# A nanobody at the helix and loop surface of a GIY-YIG protein

A methionine in a loop near the target's C-terminus offered two things to a binder: a flexible, nonpolar side chain to lean on and a backbone available for hydrogen bonds. The target was a GIY-YIG domain-containing protein from Actinomycetes, and the binder was a nanobody of 118 residues. Every structure and outcome described here was computed, and none was measured.

Target sequence: MSGFLIEYNRKTGRSKIREFKGSGGPRLALVQRLKLEKGRHDSNIEYVSLNSDSLETIKKTHSRYFMVMAEAPTA

Starting nanobody: EVQLVESGGGLVQPGGSLTLSCAASGFTVSSYNMAWYRQAPGKKRELVAGIYLGEGPDYMDSVKGRFTISRDNAKNSVYLQMNSLRAEDTAVYYCAAHDIYKSLRIYWGQGTLVTVSS

Backbone model:
């Protein structure tokens, strides 16, 4: 069981995903999410924390976060 | 080889409607995340609508209730129905596809121009 922290840009569809491994991982992901939300200045940015055994499980239920690679989508 | 071909763009009056089509080859649209992006002159490309695996579609706030994204698996195509068009909807519209399981790369069409003008 890991915690996953997702930063999603609603305007670009770009996301950044960080895994927090180990039994404390879910708590660390949640704590970090709350810190980032408190400091957020861009209303297009959405933060989500999820608990899962794997990234593959998250892809099945939250596939919208996997639309855009870390690099820019245009040439 | 993956290909996306957009069509259905054109000149339309404010309040009008258009249906954009994205015909896919080299993959099955039901297995990919699919989206429509648009880019107006002098602006950055922005996400308009997405239709995602395992969850319902999502839309940018300014098009909710006016635009509908859909899939037709038999025709291997994705559509964007655009109703109640406004001048600010004028842009080149791009179809995008991503295989979230096998690739980090997004595939793009060449775009179709929508002009909303009196």
């Amino acid at each position: 069981m890991s915690g996953f922290l997702i930063e999603y840009n609603r305007k670009t569809g770009r996301s950044k995903i960080r895994e927090f491994k180990g039994s404390g991982g879910p708590r660390l992901a949640l704590v970090q999410r709350l810190k980032l939300e408190k400091g957020r200045h861009d209303s297009n940015i959405e933060y989500v924390s999820l608990n899962s055994d794997s990234l593959e499980t998250i892809k099945k239920t939250h596939s919208r976060y996997f639309m855009v690679m870390a690099e820019a989508p245009t040439a | 080889e993956v290909q996306l071909v957009e069509s259905g763009g054109g000149l339309v009056q404010p309040g009008g409607s258009l249906t954009l089509s994205c015909a896919a080859s080299g993959f099955t649209v039901s297995s990919y995340n699919m989206a429509w992006y648009r880019q107006a002159p002098g602006k950055k490309r922005e996400l308009v609508a997405g239709i995602y695996l395992g969850e319902g579609p999502d839309y940018m706030d300014s098009v909710k209730g006016r635009f509908t994204i859909s899939r037709d698996n038999a025709k291997n195509s994705v559509y964007l129905q655009m109703n109640s068009l406004r001048a600010e909807d004028t842009a080149v519209y791009y179809c995008a596809a991503h295989d979230i399981y096998k690739s980090l790369r997004i595939y793009w069409g060449q775009g179709t121009l929508v002009t909303v003008s009196s």

Residues are numbered sequentially along each chain, without an antibody numbering scheme. In the starting model the methionine, M67, touched binder residues from all three complementarity-determining regions (CDRs): N33 and A35 in CDR1, Y52 in CDR2 and H98 in CDR3. Nearby, target R64 formed salt bridges with binder E55 and D58, while the framework met the target's loop from R10 to T12.

## CDR2 and the target's S63 and R64

In the model, A35G+L53K+A97Y rendered the nanobody far less sticky toward the target. Binder A35 had rested against target M67, A97 in CDR3 had grazed it, and the backbone of L53 in CDR2 had hydrogen-bonded to target S63. The variant could not be placed reliably, so its contacts were unknown. Removing a methyl group and adding a ring beside the methionine may have spoiled the fit.

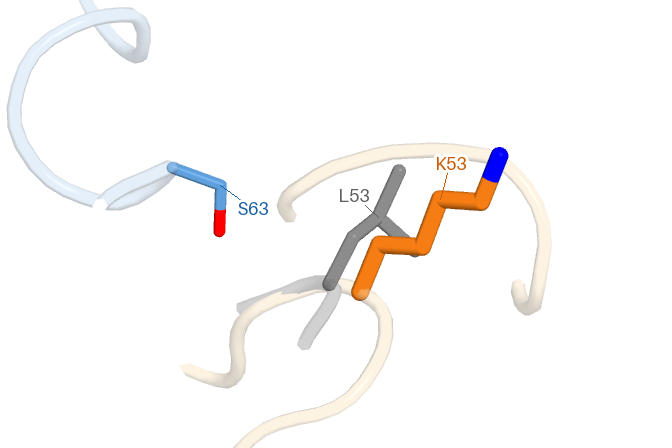
L53K near target S63, with the variant laid onto the earlier design's pose, the old side chain in gray, the new one in orange and the target in blue. In every panel, a dashed line is a polar contact in that particular model; the text counts only contacts that most of the models share.

E55I+D58Y+A97I+Y101E left the nanobody a much weaker predicted binder, with no dependable binding geometry. It removed both CDR2 carboxylates that had paired with target R64, enlarged binder A97, and put an acid in place of the CDR3 ring lying against target K59. The loss of charge pairing was a plausible cause, although no replacement was isolated.

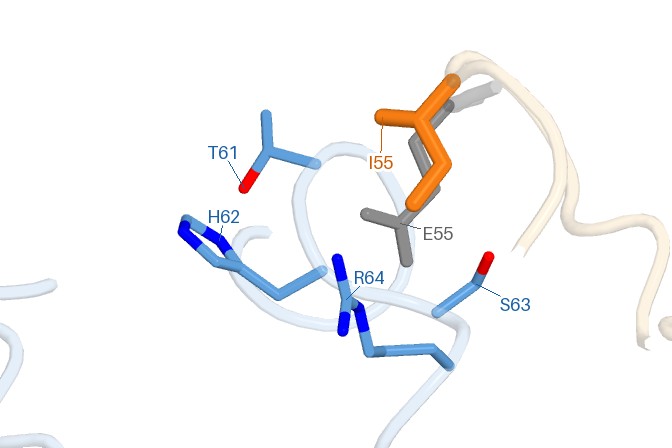
E55I beside target T61, H62, S63 and R64, with the variant superimposed on the earlier design's pose.

Relative to the best design so far, still the starting sequence, Y52V greatly weakened the modelled association. The tyrosine had lain against both R64 and M67 of the target, and with valine no convincing complex emerged. An aromatic ring offers a broad face to arginine and methionine side chains, and valine was probably too short to substitute.

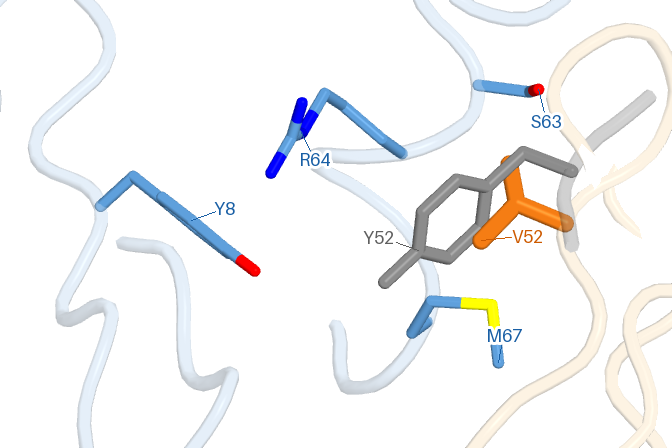
Y52V among target Y8, S63, R64 and M67.

After Y32R+D58E+I106L, predicted binding was reduced. Binder Y32 in CDR1 had made no lasting contact, whereas D58 had paired with target R64 and I106 in CDR3 had touched target V68. Glutamate preserved the charge and leucine the nonpolar character, but the variant's placement was too uncertain to show what had caused the decline.

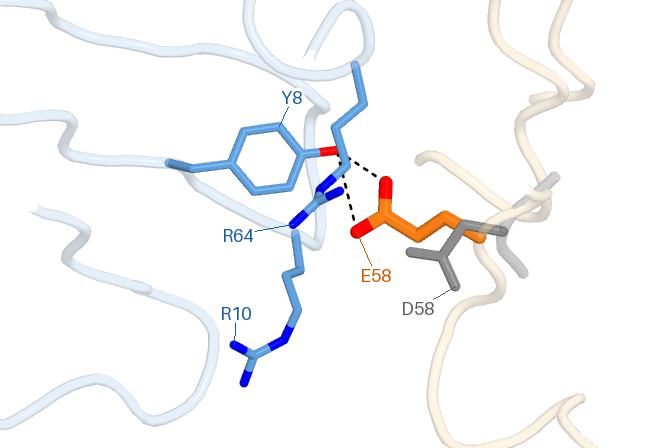
D58E with target Y8, R10 and R64.

E55D made the nanobody less sticky in the prediction. The glutamate had formed a salt bridge with target R64, hydrogen-bonded to the backbone of S63 and R64, and leaned on H62 and R64. Aspartate, one methylene shorter, kept only the salt bridge. This CDR2 position therefore seemed to need reach as well as negative charge.

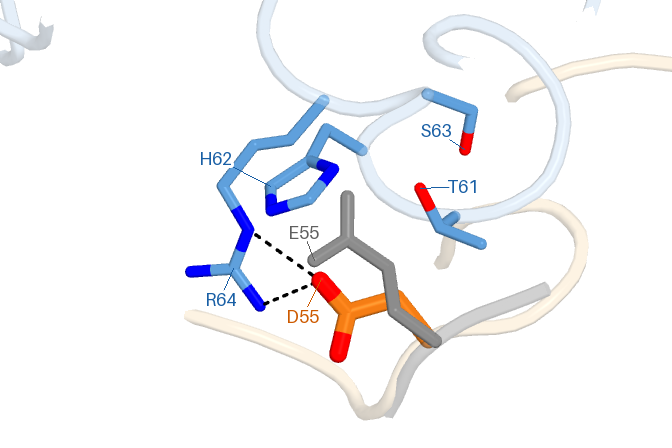
E55D next to target T61, H62, S63 and R64.

## CDR3 and the target's F66 and M67

I100Q produced a far weaker binder by computation. In CDR3, the isoleucine had nestled against target K59, S63 and F66 while its backbone hydrogen-bonded to K59. The glutamine variant had no trustworthy pose. A polar amide presumably suited the phenyl ring and the hydrocarbon stem of the lysine less well than a branched, nonpolar side chain did.

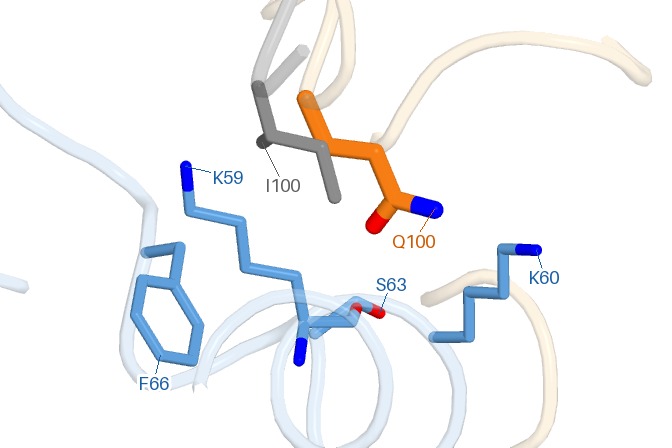
I100Q among target K59, K60, S63 and F66.

Compared with the best design so far, N33G+A35S+Y52P+Y101W sharply weakened the predicted association. Binder N33, A35 and Y52 had all touched target M67, with N33 also bonding to the backbone of S63, and binder Y101 had met target K59. New contacts could not be assigned. Trimming so much of the surface around the methionine may have been responsible, in keeping with the result for Y52V.

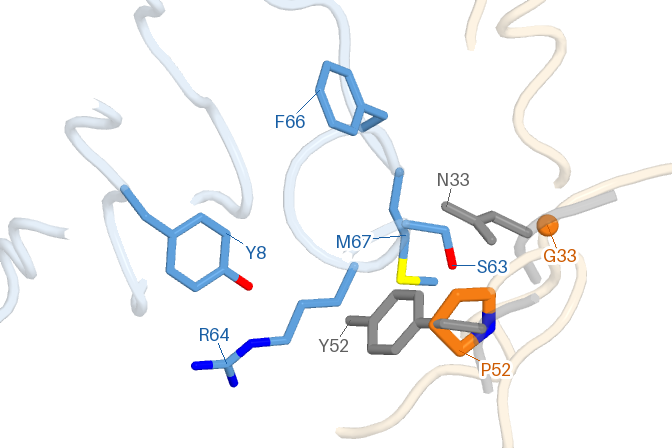
Y52P and N33G with target Y8, S63, R64, F66 and M67.

After H98T, predicted binding improved greatly, and this variant became the best design so far. The histidine had hydrogen-bonded to the backbone of target F66 and M67 and pressed against M67. Threonine kept both interactions with M67 but gave up the bond to F66. Binder I100 also lost contact with target S63, and binder I106 with target V68. These losses did not explain the gain, though a compact hydroxyl-bearing side chain may have fitted against the loop with less strain.

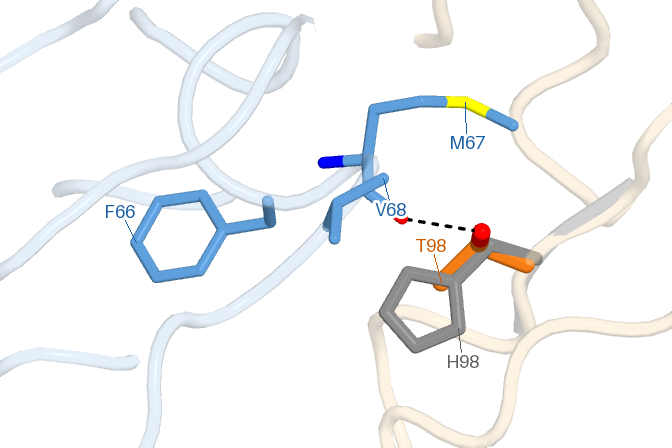
H98T beside target F66, M67 and V68.

With T98 carried forward, Y52Q+G54S+I100N+L104V rendered the modelled nanobody much less sticky. Binder Y52 and I100 both became amides, G54 near target K60 and S63 acquired a side chain, and L104, which had touched target F66 and M69 from CDR3, was shortened. No reliable arrangement was found. The result echoed the single replacements at 52 and 100 without showing which change mattered here.

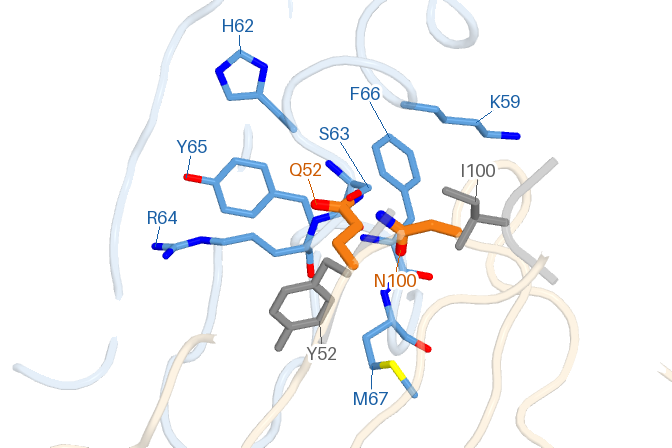
Y52Q and I100N near target K59, S63, R64, F66 and M67, with the variant laid onto the earlier design's pose.

G54D+A97V+T98Y+I100Q gave a far weaker predicted binder, whose position on the target was unresolved. Binder G54 and A97 had only skimmed the target, while T98 had bonded to the backbone of target M67 and I100 had rested on target F66. I100Q had already been costly alone, and extra bulk near the methionine may have added to the damage.

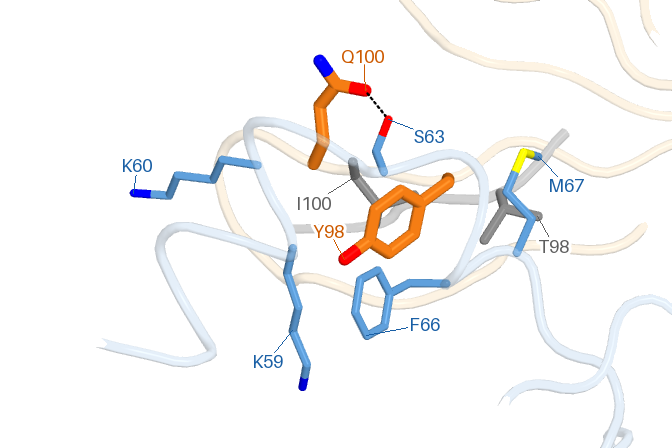
T98Y and I100Q with target K59, K60, S63, F66 and M67.

Against the best design so far, D58E+T98L+L104N+I106L greatly weakened the computed association. Binder L98 still touched target M67 but, lacking a hydroxyl, made no hydrogen bond to it. Binder E58 bonded to target Y8 in place of R64, N104 traded nonpolar contacts for a bond to target K59, and L106 only brushed the target's loop. Framework Y37 also lost its hold on target T12. The missing polar links were likely contributors, but their effects could not be separated.

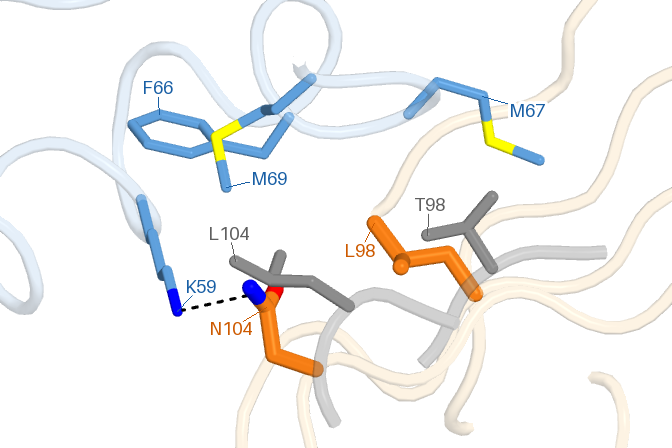
T98L and L104N near target K59, F66, M67 and M69.

## The helix at K60 and the loop through M69

Following L53I+G54N+I106L, predicted binding improved, and all three replacements were carried forward. Where glycine had hardly reached the target, N54 lay against target K60, hydrogen-bonded to its backbone, and used its own backbone to bond to S63, as binder L53 had done before. I53 now merely grazed S63. Binder position 106 shifted from target M67 to V68, and binder D58 and I100 gained packing against target R64 and S63 respectively, although Y52 lost touch with the methionine. The asparagine's grip on the helix was an attractive explanation, but it was not tested alone.

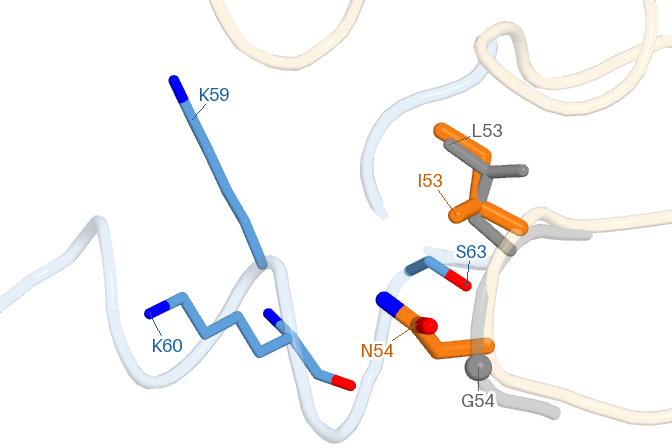
G54N and L53I beside target K59, K60 and S63.

N54G+D58E+T98R made the nanobody less sticky in the model. The return to glycine removed the bonds from position 54 to target K60 and S63, though binder I53 picked up the latter. Binder E58 again turned to target Y8, and E55 also lost its salt bridge, so target R64 was paired with neither acid. Binder R98 retained both packing and a hydrogen bond with target M67, which suggested that at least part of the cost lay in CDR2.

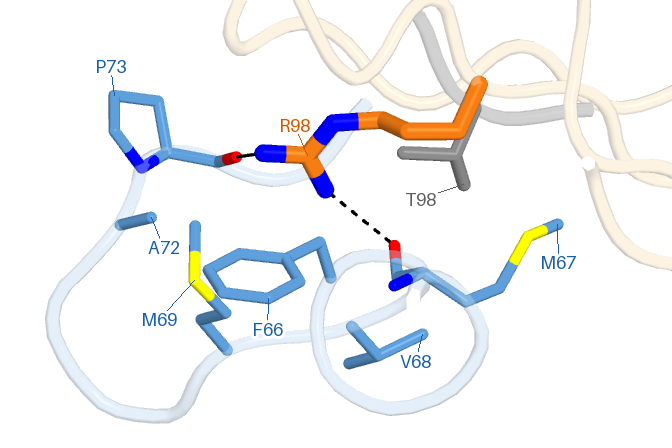
T98R with target F66, M67, V68, M69, A72 and P73.

N54G+T98K+L104N+L106Q left a much weaker predicted binder. Binder positions 54 and 104 no longer made steady contact. K98 still touched target M67 but bonded to the backbone of F66, while binder Q106 exchanged nonpolar contact with target V68 for a bond to the M67 backbone. The new polar links apparently did not repay what was lost along the helix and loop.

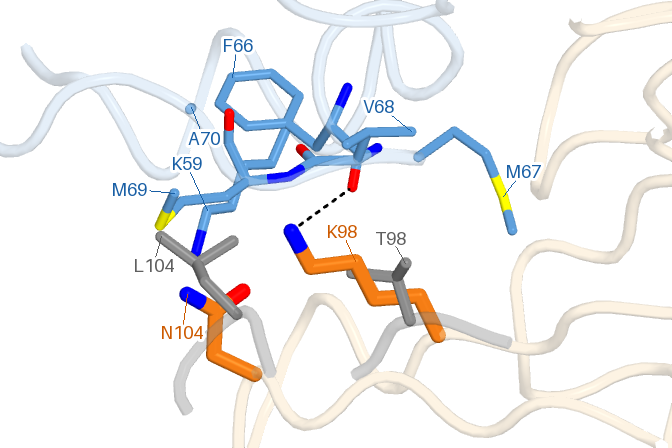
T98K and L104N near target K59 and the stretch from F66 to A70.

Relative to the best design so far, T98Y alone severely weakened the modelled association. The ring spread over target F66, M67 and M69, but the hydrogen bond to the M67 backbone disappeared. Binder I100 lost contact with target S63, and binder L104 with target M69. The larger side chain touched more of the target, yet it probably crowded its neighbours and left a backbone polar group without a partner.

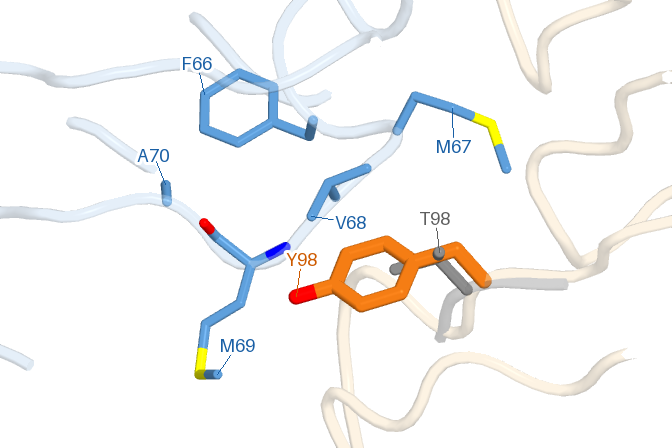
T98Y against target F66, M67, V68, M69 and A70.

After S30T+P57I+Y101F+L104N, predicted binding improved, giving a new best design so far. Binder positions 30 in CDR1 and 57 in CDR2 had no steady contact before or after. F101 kept the tyrosine's contacts with target K59 and K60 and added E56, while binder N104 hydrogen-bonded to target K59 and stayed against M69. Binder N54 moved its bond from the backbone of target K60 to that of T61. A closer fit of CDR3 to the helix was plausible, but L104N had also appeared in two poorer variants, and removing a proline could have acted indirectly.

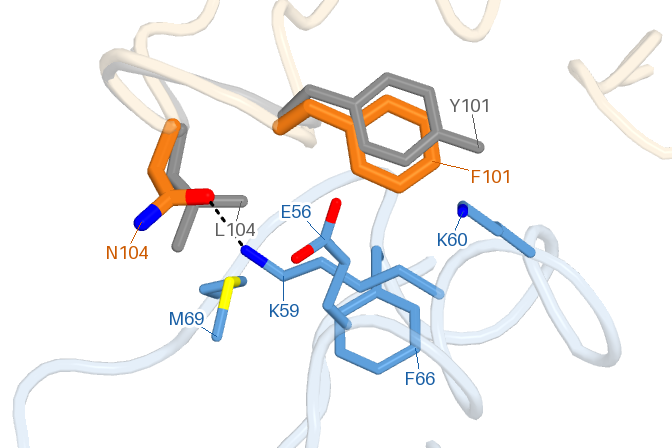
Y101F and L104N with target E56, K59, K60, F66 and M69.

I53T+A96Y+L106N rendered the nanobody far less sticky by prediction. Binder T53 gained a hydrogen bond to target S63, and Y96, at the base of CDR3, pressed on target M67 and bonded to its backbone, where alanine had scarcely reached. However, binder T98 lost its own bond to that backbone, and position 106 let go of target V68. The tyrosine may have displaced a more useful interaction, though the polar replacement at 106 could equally have been at fault.

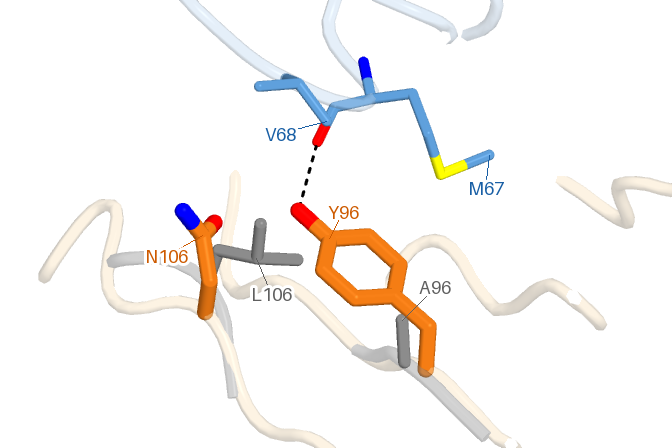
A96Y and L106N beside target M67 and V68.

## The interface as a whole

The best design overall carried S30T+L53I+G54N+P57I+H98T+Y101F+L104N+I106L. It was predicted to bind far better than the starting nanobody, and its interface was modelled with confidence.

Final nanobody: EVQLVESGGGLVQPGGSLTLSCAASGFTVTSYNMAWYRQAPGKKRELVAGIYINEGIDYMDSVKGRFTISRDNAKNSVYLQMNSLRAEDTAVYYCAATDIFKSNRLYWGQGTLVTVSS

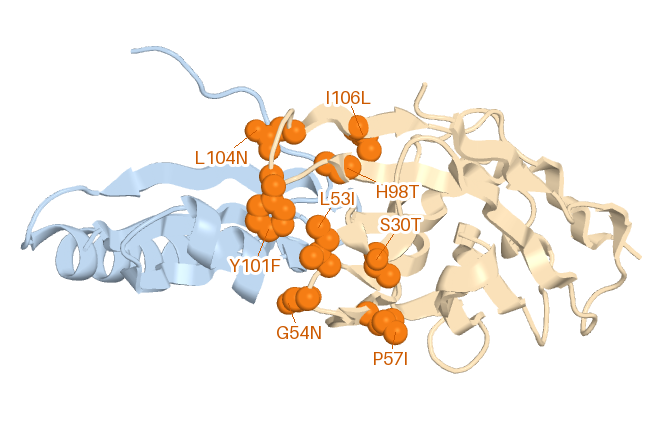
The whole final complex, with the target in pale blue, the binder in pale orange and the side chains that differ from the start as orange spheres.

At the target's M67 loop, the predictions favored a small side chain able to hydrogen-bond to the backbone. Threonine at binder position 98 was the only gain traced to a single replacement, and histidine and tyrosine were both much poorer there. Around it, the favored design kept a small A35 against the methionine and a nonpolar L106 against target V68, while framework Y37 and L47 held the backbone of target T12 and K11.

Around target S63 and R64, the predictions favored an aromatic ring at binder position 52 and glutamate over aspartate at 55, although E55 was not among the final model's main contacts. Aspartate at 58 and asparagines at 33 and 54 supplied a salt bridge and bonds to the target's backbone, with support only from combined replacements. Near target K59 and F66, nonpolar I100 was preferred, accompanied less certainly by an aromatic F101 and an amide at 104.

The changes to avoid, as far as the predictions went, were shrinking Y52, shortening E55, making I100 polar and crowding the methionine with large side chains. Extra contacts did not in themselves make a better design when existing packing and hydrogen bonds were given up in exchange.